# Editing an antibody Fv against a bacterial DUF1059 domain-containing protein

Target sequence: MKQNELGLKNGKWLIANCGNYPSESNCKVVLMAPDNQREDLLDAVVDHAVKCHGHANNRELRNEISKMLETMIVS

Starting Fv: VH: QVQLQQSGTELMRPGASVKISCKAFGYTFTGYIMNWMKQRPGQGLDWIGYIRPRNDKTTNNRKFKGKATLTVDRSSSTAYMELSSLTSEDSAVYYCARAGPIIEYFAYWGQGTLVTVSA VL: DIVLTQSPTYLAVSLGQRATISCRASESVSKGDNSFLHWYQQKPGQPPKLLIYRASDLESGIPARFSGSGSRTDFTLTINPVETDDVATYYCQQSLKRPYTFGSGTKLEIK

The site on this DUF1059 protein spans G19 to E24, the loop from G54 to N58, a helix carrying E60, L61, E64, I65 and K67, and the adjoining M68 to E70. Binder residues are labelled VH or VL, and unlabelled residues are the target's. Numbering is sequential along each chain.

However plausible, all structures and binding effects here are computed, not measured. Each trial starts from the parent sequence, the best design so far.

## The light-chain edge and CDR-H1

Trial 1 makes VL D33E. The aspartate rests against the like-charged E70, hydrogen-bonding through its backbone. The edit yields a binder predicted to grip about as firmly as the parent sequence, which stays. Glutamate adds a bond to the T71 backbone, but presumably leaves the repulsion unresolved.

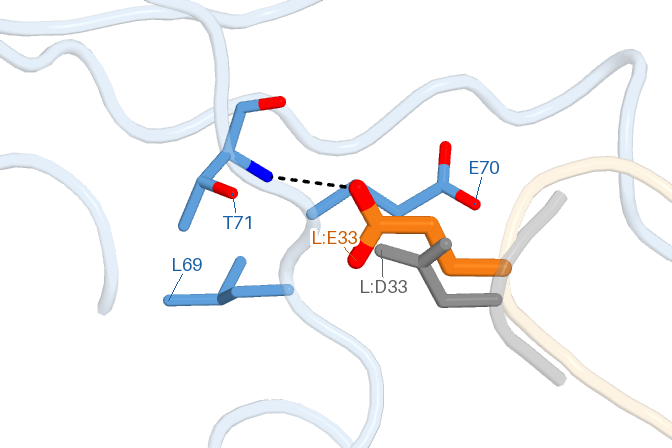
VL D33E beside L69, E70 and T71, with the old side chain gray, the new one orange and target residues blue. These views use one predicted model apiece and draw its polar contacts as dashes; the text goes by what most predictions agree on, which may be fewer bonds.

In trial 2, three edits are made: VH G31E, VL N34W and VL F36Y. The glycine grazes G54 to A56, the asparagine bonds to the M68 backbone, and the phenylalanine lies against Y21. The predicted outcome for binding is an improvement, and all three carry forward.

VH E31 meets A56 and hydrogen-bonds to N58. VL W34 keeps the backbone bond while covering M68 to E70, and VL Y36 bonds to the N20 backbone and contacts P22 and M68. Broader packing with polar anchors may explain the gain, though no edit is isolated.

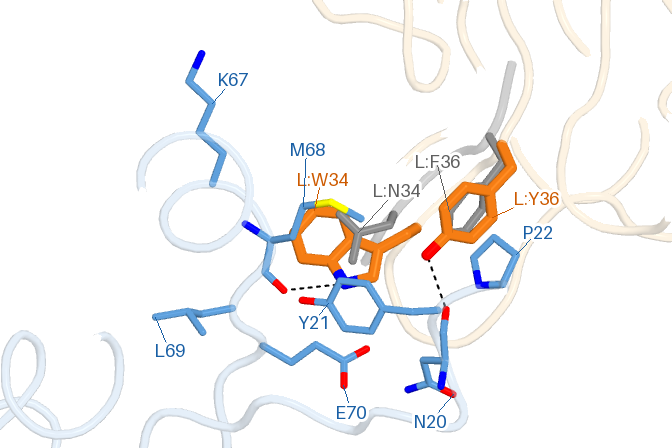
VL N34W and VL F36Y with N20 to P22 and K67 to E70.

Trial 3 makes VH Y32L, where tyrosine hydrogen-bonds to N58 and E60. If this edit is introduced, binding is expected to weaken. Leucine only brushes E60, probably lacking the ring's reach.

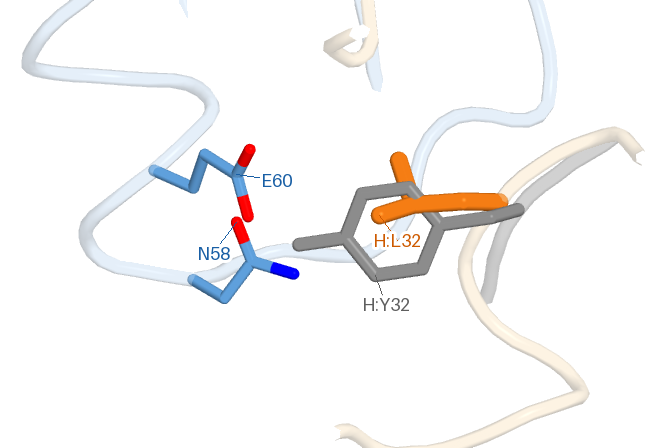
VH Y32L beside N58 and E60.

Trial 4 pairs VH R52K with VL K31Y. The arginine bonds to the G54 backbone; the lysine bonds to the G19 backbone and touches N20. For this variant, the interface is predicted to bind worse. VL Y31 covers N20 to P22 and bonds to N26, but VH K52 has no lasting contact, and VH Y50 and VH K57 lose their bonds to E24. Those polar losses may outweigh the new packing.

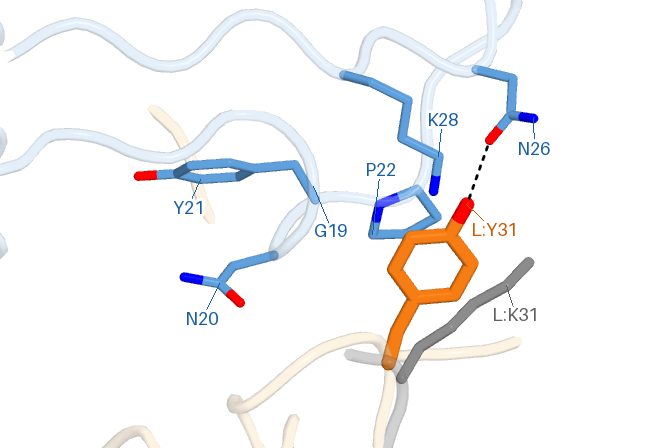
VL K31Y near G19 to P22 and N26, with the old binder overlaid on the new pose.

## The heavy chain and the acidic helix

Trial 5 combines VH Y32F and VH I103S. The tyrosine bonds to N58 and E60, and the isoleucine lies against E64 and M68. Where these edits are made, predicted affinity climbs, and both join the parent sequence. VH F32 rests on E60, VH S103 bonds to E64 through backbone and side chain, and VH I102 gains I65 and M68. Alongside trial 3, this suggests that the ring at VH 32 matters more than its hydroxyl.

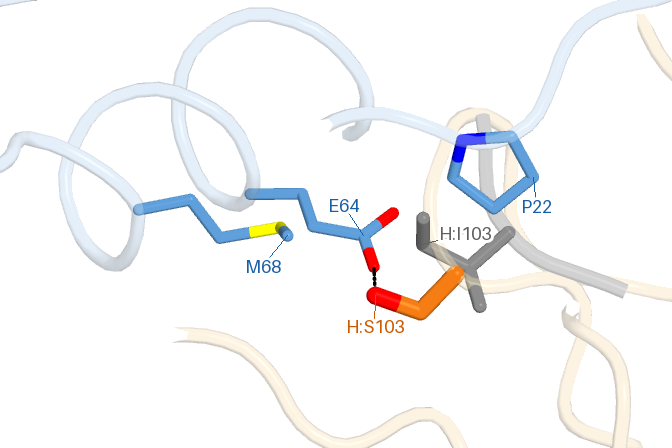
VH I103S with P22, E64 and M68.

Trial 6 makes VH G100R, at a glycine that scarcely reaches E60 and E64. It yields a binder modelled to grip more firmly than the parent sequence, and is kept. Arginine lies against E64 and VH I102 gains H55, although VH I102 and VH S103 lose their backbone bonds to E64. Positive charge probably suits this acidic patch, even without a new salt bridge.

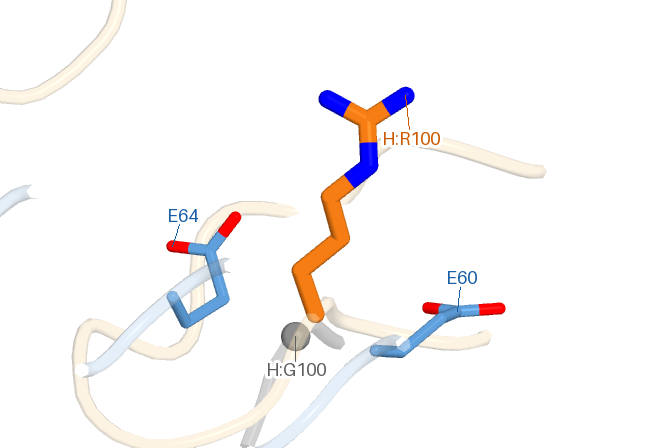
VH G100R beside E60 and E64.

In trial 7, the binder receives VH E31L and VH Y105F. The glutamate touches A56 and bonds to N58, while the tyrosine contacts and hydrogen-bonds to E64. The predicted outcome for binding is a steep decline. VH L31 retains A56 and bonds to N58 through its backbone, but VH F105 almost leaves E64. The missing hydroxyl is a plausible cause, though either edit could contribute.

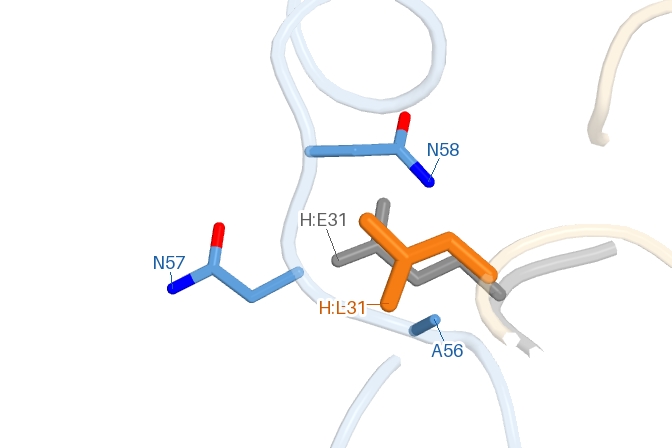
VH E31L beside A56, N57 and N58.

Trial 8 makes VH T59N, VH S103L and VL S95G, whose old residues lightly touch E24, M68 and P22 respectively. If these are introduced, binding is expected to weaken greatly. VH L103 settles on M68, while VH I102 loses that contact and VL R54 loses its salt bridge to E64. The bulkier leucine may disturb its neighbours, but its effect is not isolated.

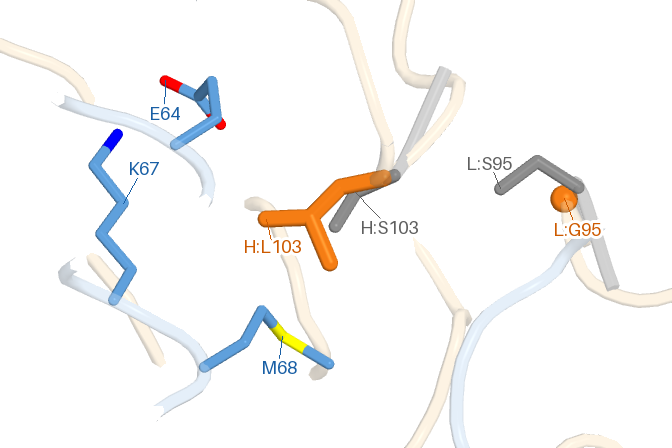
VH S103L and VL S95G with E64, K67 and M68.

## Charged contacts and the rim

Trial 9 combines VL R54G, VL L96F and VL R98H. VL R54 pairs with E64 and touches M68, the leucine grazes P22, and VL R98 pairs with E24. For this variant, the interface is predicted to bind far worse. Both salt bridges vanish, and phenylalanine still only grazes P22. Leaving two target glutamates without these partners is the likely cost.

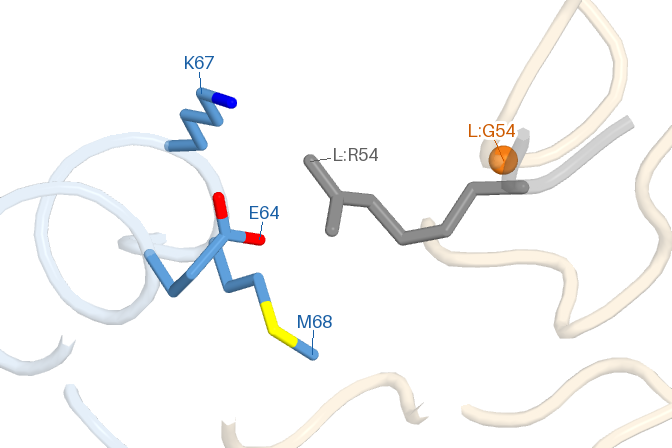
VL R54G with E64, K67 and M68.

Trial 10 makes VH R52W and VH R98K. The first arginine bonds to the G54 backbone, and the second forms a salt bridge with E60. With these edits, predicted affinity slips. Tryptophan merely skims G54 to A56, while lysine keeps the bridge. Poor fit of the ring or altered bridge geometry could be responsible; the contacts do not settle which.

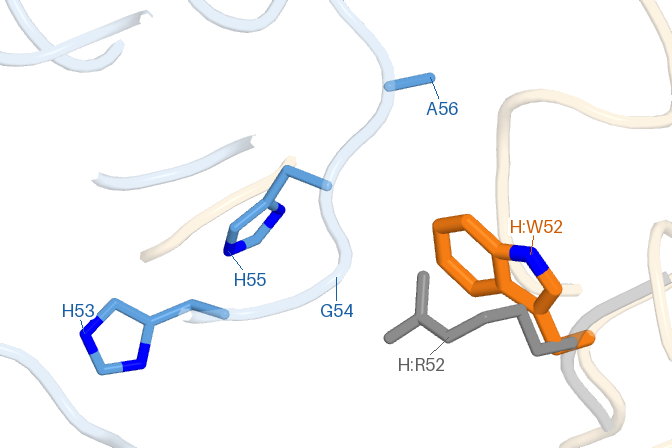
VH R52W beside H53 to A56.

Trial 11 repeats VL D33E on the current parent sequence, whose aspartate sits near E70. It yields a binder expected to grip just about as firmly. Glutamate now touches E70, but keeps the like charge, which may explain the lack of gain. The edit is not retained.

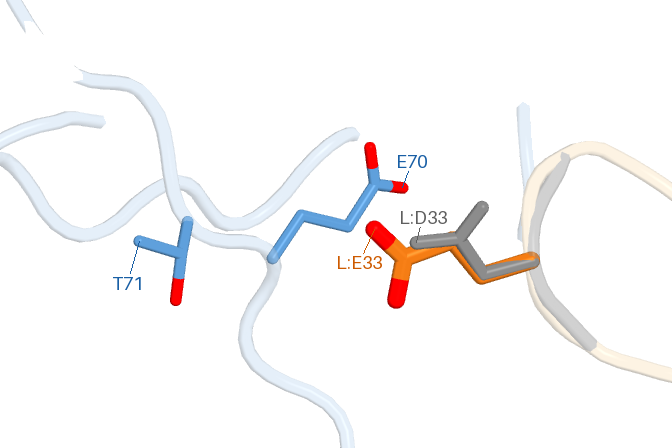
VL D33E beside E70 and T71.

In trial 12, two edits are made: VH R52D and VL S95T. The arginine bonds to the G54 backbone, and the serine brushes P22. The predicted outcome for binding is essentially no change, so the parent sequence stands. Aspartate makes no stable contact, and threonine still brushes P22. The G54 bond thus seems dispensable, and unlikely by itself to explain trials 4 and 10.

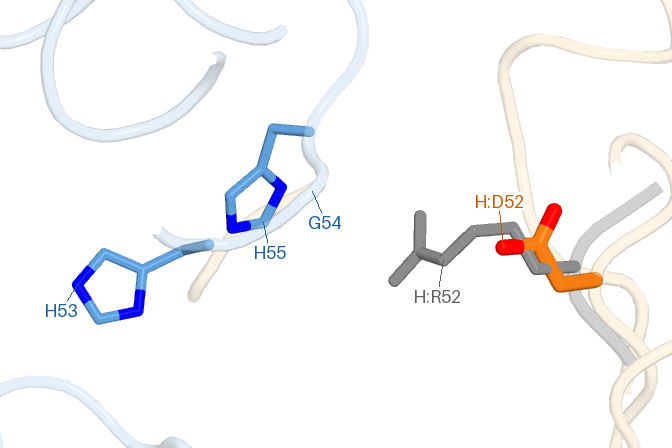
VH R52D beside H53, G54 and H55.

Trial 13 makes VL Y100F, at a tyrosine with no persistent target contact. If it is introduced, predicted binding stays about the same, and the edit is left out. Phenylalanine is equally detached, so the hydroxyl probably contributes little.

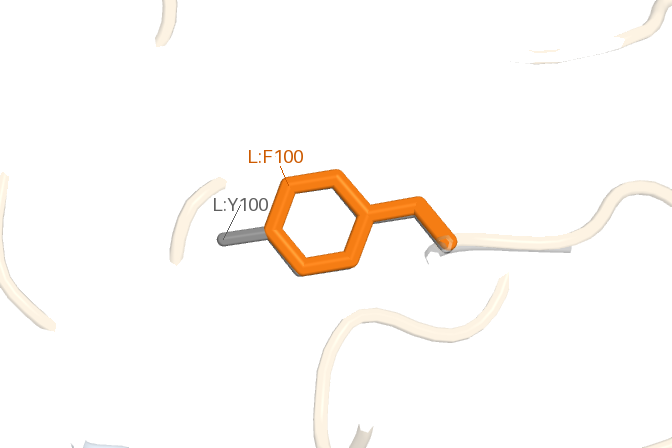
VL Y100F, with no target residue near enough to draw.

Trial 14 pairs VL G32R with VL R54N. The glycine grazes N20, while the arginine bridges to E64 and touches M68. For this variant, the modelled interface binds worse. VL R32 bonds to N20 and forms a salt bridge with E70, but VL N54 disengages. The new bridge apparently cannot make up for the old one.

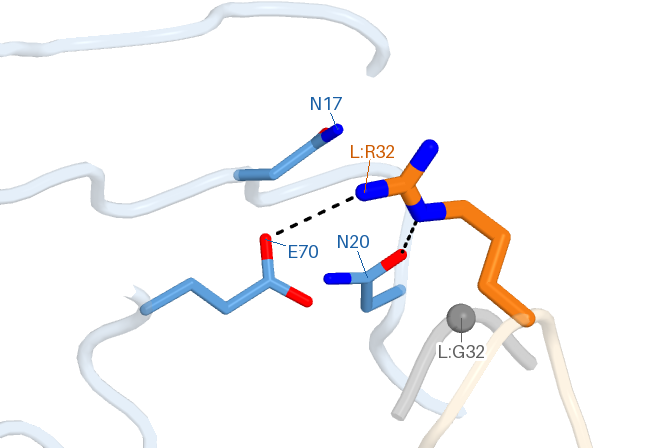
VL G32R with N17, N20 and E70.

Trial 15 makes VH T59I, VH R98N and VL Y36R. The threonine skims E24, the arginine pairs with E60, and the tyrosine contacts N20, P22 and M68. Where these edits are made, predicted affinity falls sharply. VH I59 meets E24, VH N98 loses the target, and VL R36 rests on Y21 instead. Losing the E60 bridge and the tyrosine's contacts together probably accounts for the drop.

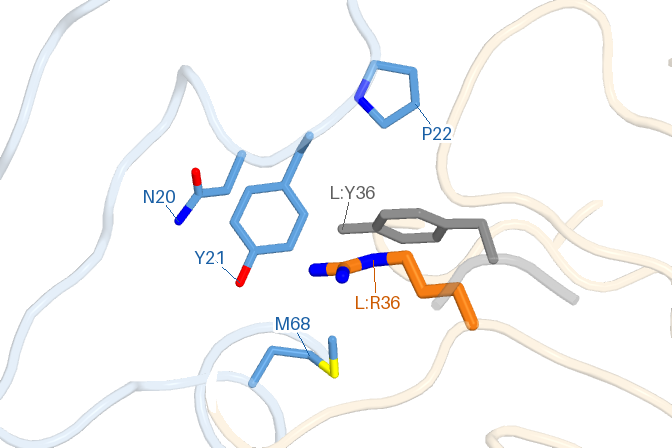
VL Y36R with N20, Y21, P22 and M68.

Trial 16 combines VH T59S, VL Y53F and VL R54Q. The threonine skims E24, the framework tyrosine hydrogen-bonds to K67, and the arginine holds E64 and M68. The edits yield a binder predicted to grip less firmly than the parent sequence. Serine gains a hydrogen bond to E24, seemingly too little to replace the lost K67 bond and E64 bridge.

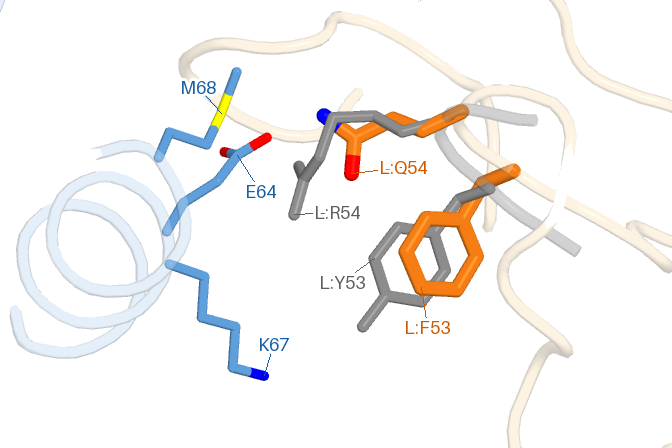
VL R54Q and VL Y53F with E64, K67 and M68.

In trial 17, the edit is VH T58A, at a threonine without lasting target contact. The predicted outcome for binding is no real change, and the parent sequence stays. Alanine also makes no stable contact, suggesting that this position lies outside the working interface.

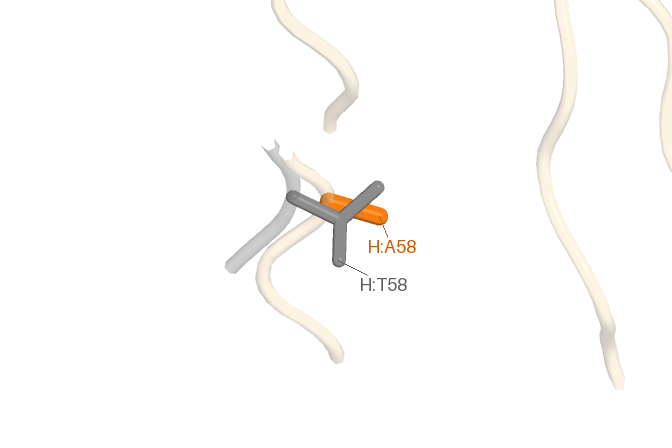
VH T58A, with no target residue near enough to draw.

## The whole interface

The best design comes from trial 6 and carries VH G31E, VH Y32F, VH G100R, VH I103S, VL N34W and VL F36Y. It is predicted to bind far better than the starting Fv, with a confidently modelled interface.

Final Fv: VH: QVQLQQSGTELMRPGASVKISCKAFGYTFTEFIMNWMKQRPGQGLDWIGYIRPRNDKTTNNRKFKGKATLTVDRSSSTAYMELSSLTSEDSAVYYCARARPISEYFAYWGQGTLVTVSA VL: DIVLTQSPTYLAVSLGQRATISCRASESVSKGDWSYLHWYQQKPGQPPKLLIYRASDLESGIPARFSGSGSRTDFTLTINPVETDDVATYYCQQSLKRPYTFGSGTKLEIK

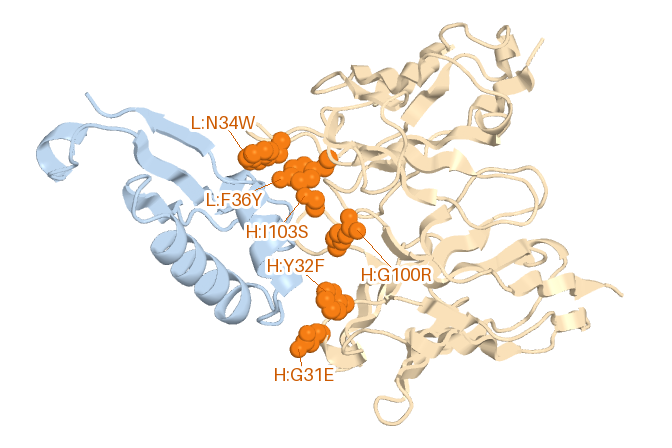
The final complex, with the target pale blue, the binder pale orange and side chains that differ from the start as orange spheres.

The predictions favor a hydrophobic centre surrounded by partners for the target's glutamates. VH P101 lies on the helix, and VH I102 contacts Y21, H55, L61, I65 and M68. Positive side chains suit VH 98 opposite E60, VH 100 and VL 54 opposite E64, and VH 57 and VL 98 opposite E24.

They also favor aromatic rings at VH 32, VL 34 and VL 36, tyrosine hydroxyls at VH 105 and VL 53, glutamate at VH 31 and a small polar residue at VH 103, although most of this evidence comes from combined edits. They argue against leucine at VH 32 and against giving up the salt bridges to E24, E60 or E64, even for new contacts at the rim.